# Minibinder mutations at a site on an FMN reductase

The target was an FMN reductase from Alkalihalobacillus, possibly a single domain of that protein. Its site combined a nonpolar patch with charged residues on neighboring helices and loops. All structures were computed, and every binding outcome was judged from those models rather than measured.

Target sequence: MLHIVIISGSPYKSSRLNGLITYAQQFYARQGVKAEVLHVTDIPAEALIQAQFNHEKVKEFNKKVDKADLVIVASQVYKASFTGVLKTYLDLLPQDGLKDKSVLPFVIGGSLAHLLMVDYSLKPVLSALGAKWIAKGLYTVESDVNWDDSKELVLTKQAKERIDRTLTEFIK

Starting binder, 80 residues: GARRRLRRRIEEALMDADPDGRRPFLLVYLAFKEADADDDDGDDVDLDDIDAAIDAIGESLGYSPAEIAYAQRYLRRLAQ

Here is the predicted structure of the unmutated complex.
């Protein structure tokens, strides 16, 4: 049984990133695969900022990541990189905290101009954490992700096809 | 038109690129946007203008001559 954990580095819950994360979770559920979402913002801010490695919530998140086979690491593009929120939690993973995990970088940005942040900013951190295998990554442009009048997520055709293919290939 | 189709091909190629292809594909994207900044609805694409932008932007951002040449070849393939 595959254990999938999605780490959301979004600084706020009502983001396009979290909408995509919910889409990914539902995509897997329709295939009988459970994906658990860990919102970094559910950890108290002082625990993250003050690097409280032993905080109960940090240990809870780390235990769930440790049990996962597959980890999706999700962030917006902030300042040509991933979010600071995400980094504050990644700093609290144990040494080699992604050892034996397959990892999918899962990024949304305002344009393609910063796409290289996947390879030059996010992946180096994931590699330093011991990731067994890092997928090439999924980069989505914000304009491809919208909400209809019923507050349902709407993806452009090309974005949906790319996202679905990437999610399928990630679990083989 | 032709301009819109090329933009779409450039964007999709970049999003689908393997990691080692991302630098030259990004250069094509940046050059396309620079060369085409004032003409969203054109039916024709001046590939020579985009090539010149690839040279200029590539040099400015520290791309190697090999990466610049590769980006220019790839632009031609995408435009076919």
């Amino acid at each position: 049984m595959l254990h999938i954990v999605i780490i959301s580095g979004s600084p706020y819950k009502s983001s396009r990133l979290n909408g995509l994360i919910t889409y990914a979770q539902q995509f897997y559920a329709r295939q009988g695969v459970k994906a658990e979402v860990l919102h970094v913002t559910d950890i108290p801010a002082e625990a993250l900022i003050q690097a409280q490695f032993n905080h109960e919530k940090v240990k809870e998140f780390n235990k769930k990541v440790d049990k996962a086979d597959l980890v999706i690491v999700a962030s917006q593009v902030y300042k040509a990189s991933f979010t600071g929120v995400l980094k504050t939690y990644l700093d609290l993973l144990p040494q080699d905290g992604l050892k034996d995990k397959s990892v999918l970088p899962f990024v949304i940005g305002g344009s393609l101009a910063h796409l290289l942040m996947v390879d030059y900013s996010l992946k180096p951190v994931l590699s330093a954490l011991g990731a067994k295998w890092i997928a090439k990554g999924l980069y989505t442009v914000e304009s491809d992700v919208n909400w209809d009048d019923s507050k349902e997520l709407v993806l452009t055709k090309q974005a949906k096809e790319r996202i679905d293919r990437t999610l399928t290939e990630f679990i083989k | 038109g032709a301009r819109r189709r090329l933009r779409r091909r450039i964007e999709e190629a970049l999003m689908d690129a393997d990691p080692d292809g991302r630098r030259p594909f990004l250069l094509v994207y940046l050059a396309f946007k620079e060369a085409d900044a004032d003409d969203d609805d054109g039916d024709d694409v001046d590939l020579d203008d985009i090539d010149a932008a690839i040279d200029a932007i590539g040099e400015s951002l520290g791309y190697s001559p090999a990466e610049i040449a590769y980006a220019q070849r790839y632009l031609r393939r995408l435009a076919q």

The target's nonpolar patch comprised L112, A113, L115 and L116, with Y139 and V141 on a nearby strand. Its polar and charged residues included D119, K123, K136, D144, Q158, R162 and R165. The binder faced this site with helices 1 and 2 and the loop between them. Each step mutated the incumbent, the best design up to that point, and was compared with it.

## Helix 1 and the adjoining loop

Step 1 introduced R8M in helix 1 and A17L in the loop. Binder R8 had only grazed target Q158, and A17 had grazed target K136. The variant's predicted affinity was far lower than the incumbent's. No reliable binding mode emerged, and the slight original contacts did not explain so large a loss.

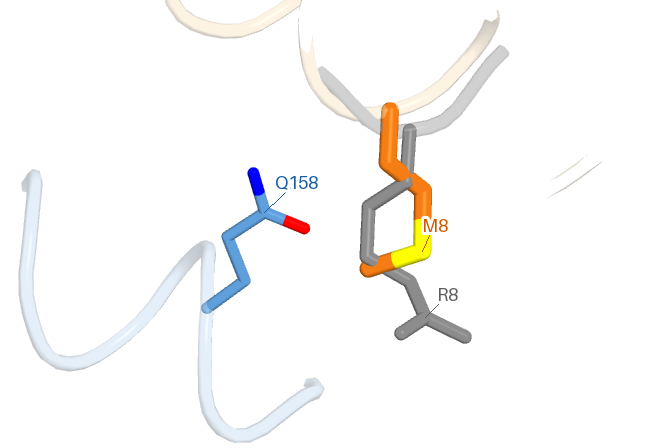
R8M near target Q158, with the old side chain in gray, the new one in orange and target residues in blue. In every panel, a dashed line is a polar contact in that particular model; some don't hold up in repeat predictions, and the text doesn't count them.

Step 2 combined L14I and M15Y in helix 1. Binder L14 had rested against target L112 and L115, and M15 against L112 and R162. The pair produced much looser predicted binding, and the binder could not be placed with confidence. Isoleucine branches close to the backbone and tyrosine carries a rigid ring, so either might have fitted this surface poorly.

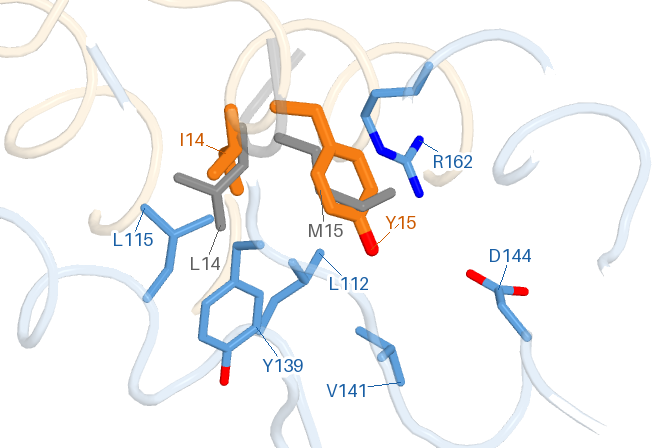
M15Y and L14I with target L112, L115, Y139, V141, D144 and R162.

Step 3 paired A17V with P19A, at the start of helix 2. Binder P19 had packed against target K136, which A17 touched only lightly. The modelled complex was likely far looser than the incumbent's, again without a dependable pose. A bulkier loop residue or the loss of the rigid proline could have disturbed the turn between the helices.

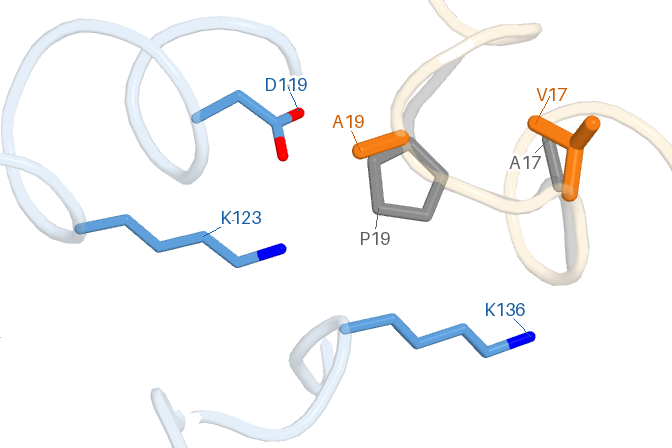
P19A and A17V with target D119, K123 and K136.

Step 4 made E11D in helix 1 and L30F in helix 2. Binder E11 had lain against target L112, and L30 against A113. Predicted affinity fell far below the incumbent's. D11 and F30 kept those partners, but binder L26 lost its contact with A113. The larger ring may have displaced helix 2, or the shorter acid may have brought its charge too near the nonpolar L112.

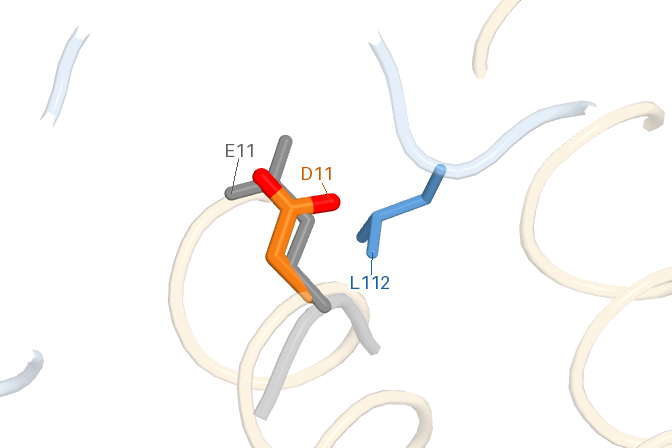
E11D beside target L112.

Step 5 brought together R8M and P19A, at binder positions that had brushed target Q158 and packed on K136, respectively. The combination gave looser predicted binding than the incumbent. M8 still skimmed Q158, but A19 had no stable contact and binder E12 no longer packed on Q158. These losses plausibly accounted for the decline. Because this variant retained a pose, the more severe results of steps 1 and 3 may have owed something to enlarging A17.

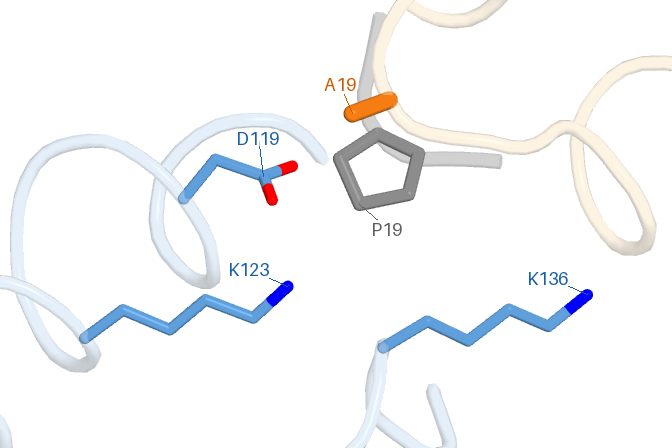
P19A with target D119, K123 and K136.

## The face toward Q158 and R162

Step 6 introduced E12D in helix 1 and L61K in helix 3. Binder E12 had packed on target Q158, while L61 had no persistent target contact. The complex was predicted to be tighter than the incumbent's, and both mutations were carried forward. D12 formed a salt bridge with target R162, and K61 stayed off the interface. The shorter acid probably placed its carboxylate better for the arginine, although an indirect contribution from L61K could not be excluded.

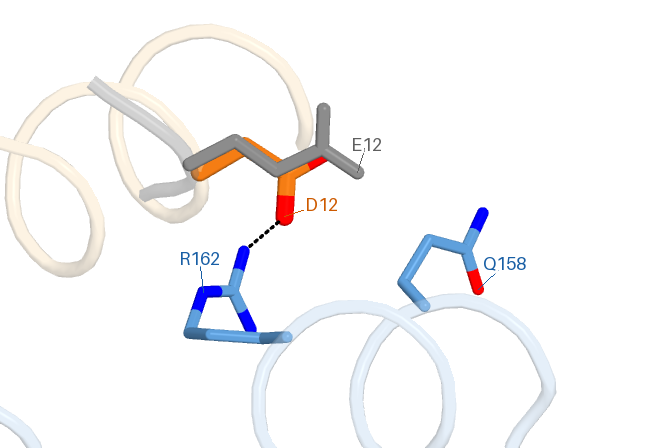
E12D with target Q158 and R162.

Step 7 tested R8E and M15W. In the new incumbent, binder R8 packed on target Q158, and M15 on L112 and R162. The variant's computed affinity was far lower, and no convincing pose was found. This was the second aromatic residue at position 15 to accompany such a result, suggesting limited room there. The charge reversal at position 8, on a face that approached target D144, was another possible cause.

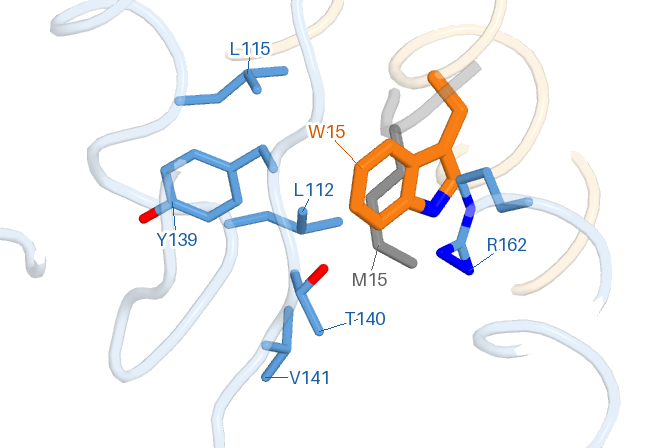
M15W with target L112, L115, Y139, T140, V141 and R162.

Step 8 combined M15L with Y29F in helix 2. Both binder residues had contacted target L112, and M15 had also touched R162. The mutations produced roughly equivalent predicted binding and were not retained. L15 kept the methionine's partners and added target Y139, while F29 remained on L112. A nonpolar side chain of similar size apparently sufficed at position 15, and the tyrosine hydroxyl at 29 seemed dispensable in this background.

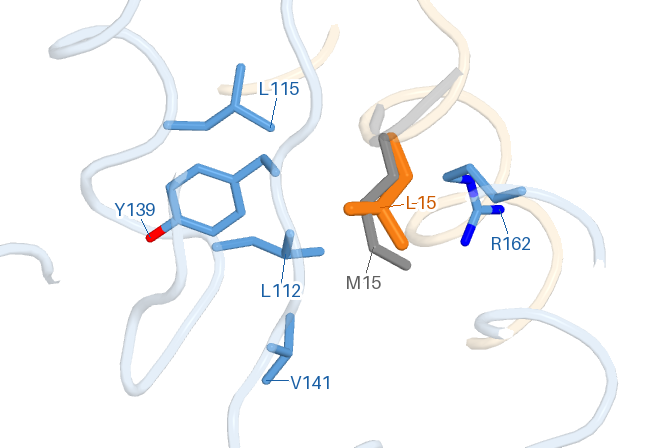
M15L with target L112, L115, Y139, V141 and R162.

## Charged contacts around K136

Step 9 made D18E in the loop and F25L in helix 2. Binder D18 had formed a salt bridge with target K136, whereas F25 had no lasting target contact. The modelled complex was likely tighter, and this variant became the incumbent. E18 preserved the salt bridge, L25 remained out of contact, and binder D12 gained a hydrogen bond to target Q158. The longer acid may have reached the lysine more easily, or L25 may have adjusted the binder's own packing. The contacts did not distinguish these explanations.

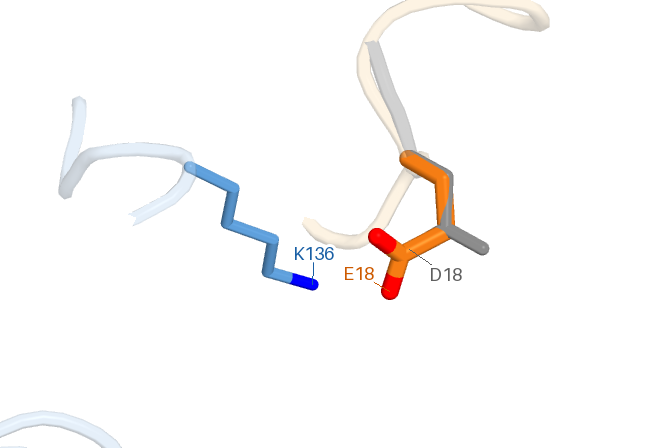
D18E beside target K136.

Step 10 introduced R22L and L26M in helix 2. Binder R22 had packed on target L115 and D119, formed a salt bridge with D119 and hydrogen-bonded to the K136 backbone, despite lying near the positive K123. L26 had covered target A113 and L116. Predicted affinity was far lower than the incumbent's.

L22 touched L116 and D119 but could make neither polar bond, while M26 kept the old partners and added L115. Binder D16 also lost its salt bridge to target R165, and E18 and P19 lost their contacts with K136. The arginine had probably anchored this whole region, although its mutation was not tested alone.

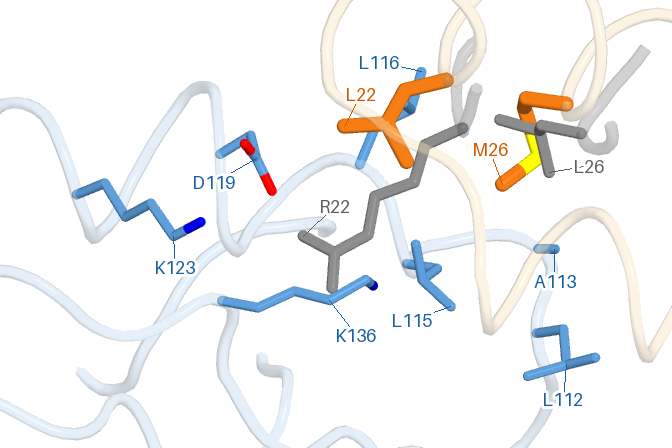
R22L and L26M with target L112, A113, L115, L116, D119, K123 and K136.

Step 11 paired D16E, at the end of helix 1, with Y29I. Binder D16 had made salt bridges with target R162 and R165 and a backbone hydrogen bond to K136, and Y29 had packed on L112. The pair gave much looser predicted binding. E16 kept the K136 and R165 bonds but merely packed against R162. I29 made no steady contact, and binder L26 lost target A113. The longer acid may have been misaligned with R162, and isoleucine apparently lacked the reach of an aromatic ring.

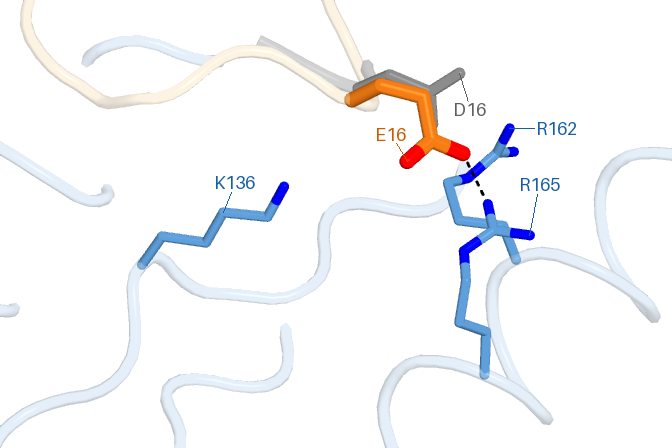
D16E with target K136, R162 and R165.

## The nonpolar patch around L112

Step 12 combined R3K with M15L. Binder R3 had made no regular target contact, and M15 had lain against target L112 and R162. The modelled complex was likely no different in strength from the incumbent's, so the incumbent was kept. K3 stayed off the interface, L15 again added target Y139, and binder D12 lost its hydrogen bond to Q158. Together with step 8, this suggested that leucine could replace methionine but offered no clear advantage.

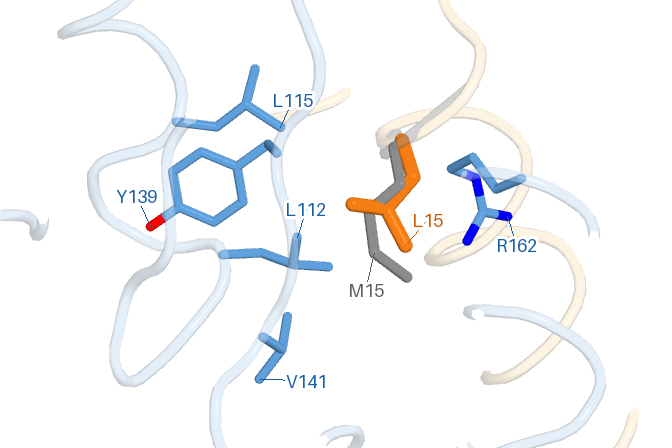
M15L with target L112, L115, Y139, V141 and R162.

Step 13 made M15Q and L26N. Binder M15 had packed on target L112 and R162, and L26 on A113 and L116. The variant's affinity was predicted to be lower. Q15 retained its partners and hydrogen-bonded to the target Y139 backbone, while N26 touched only L116. Binder R23 gained contact with target Y120, and Y29 with A113. These additions probably failed to offset the cost of placing polar amides against a nonpolar surface.

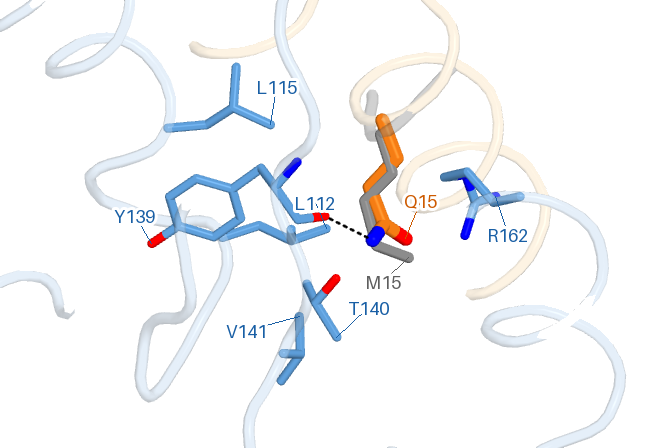
M15Q with target L112, L115, Y139, T140, V141 and R162.

Step 14 introduced E11M in helix 1 and D20E in helix 2. Binder E11 had rested on target L112, and D20 had no consistent target contact. The pair produced tighter predicted binding and was carried forward. M11 packed on both L112 and V141, while E20 remained out of contact. Binder M15 also reached V141, R8 formed a salt bridge with target D144, and D12 exchanged its hydrogen bond to Q158 for packing. Replacing a charge with a flexible nonpolar chain probably seated helix 1 better, though D20E may have contributed.

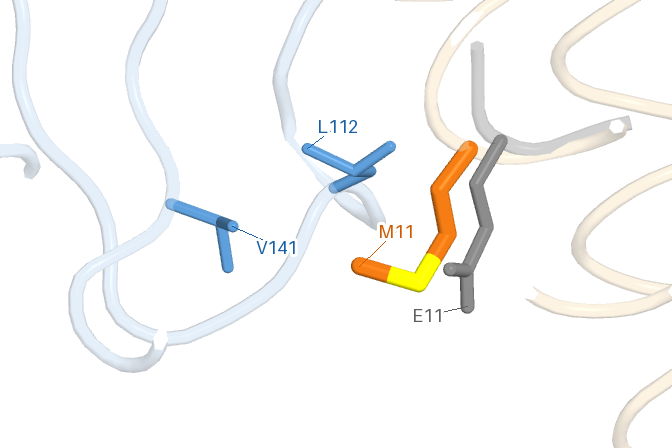
E11M with target L112 and V141.

Step 15 tested R22Q and L26Q. Binder R22 had touched target L115 and bonded to D119 and the K136 backbone, and L26 had packed on A113 and L116. The complex was predicted to be far looser than the incumbent's, and no trustworthy pose was obtained. Glutamine could not supply the charge for D119 at position 22, and it made position 26 polar. Either change could have been responsible.

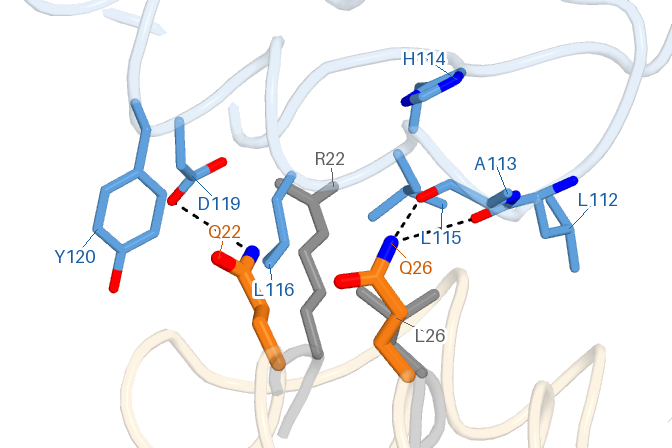
R22Q and L26Q with target L112, A113, H114, L115, L116, D119 and Y120.

## The interface as a whole

The best design came from step 14 and carried E11M, E12D, D18E, D20E, F25L and L61K. Its interface was modelled with confidence, and its predicted binding was far better than that of the starting binder.

Final binder sequence: GARRRLRRRIMDALMDAEPEGRRPLLLVYLAFKEADADDDDGDDVDLDDIDAAIDAIGESKGYSPAEIAYAQRYLRRLAQ

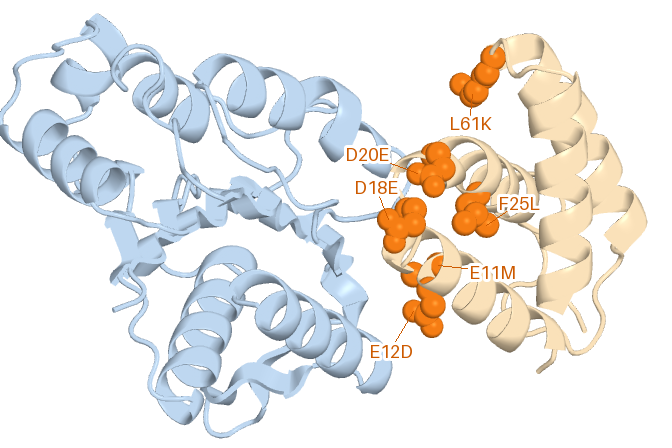
The whole final complex, with the target in pale blue, the binder in pale orange and side chains that differ from the start as orange spheres.

Because mutations came in pairs, preferences at single positions remained inferences. The predictions favored nonpolar cover for the target's L112 patch: methionine at binder position 11, leucine at 14, 26 and 30, methionine or leucine at 15, and an aromatic ring at 29. Around it they favored complementary charges of suitable length: binder R8 for target D144, D12 for R162, D16 for R162 and R165, E18 for K136, and R22 for D119 and the K136 backbone.

The predictions also favored keeping A17 and P19 at the turn. They argued against removing the charge at 22, placing aromatic rings at 15 or 30, and putting polar residues on the nonpolar patch.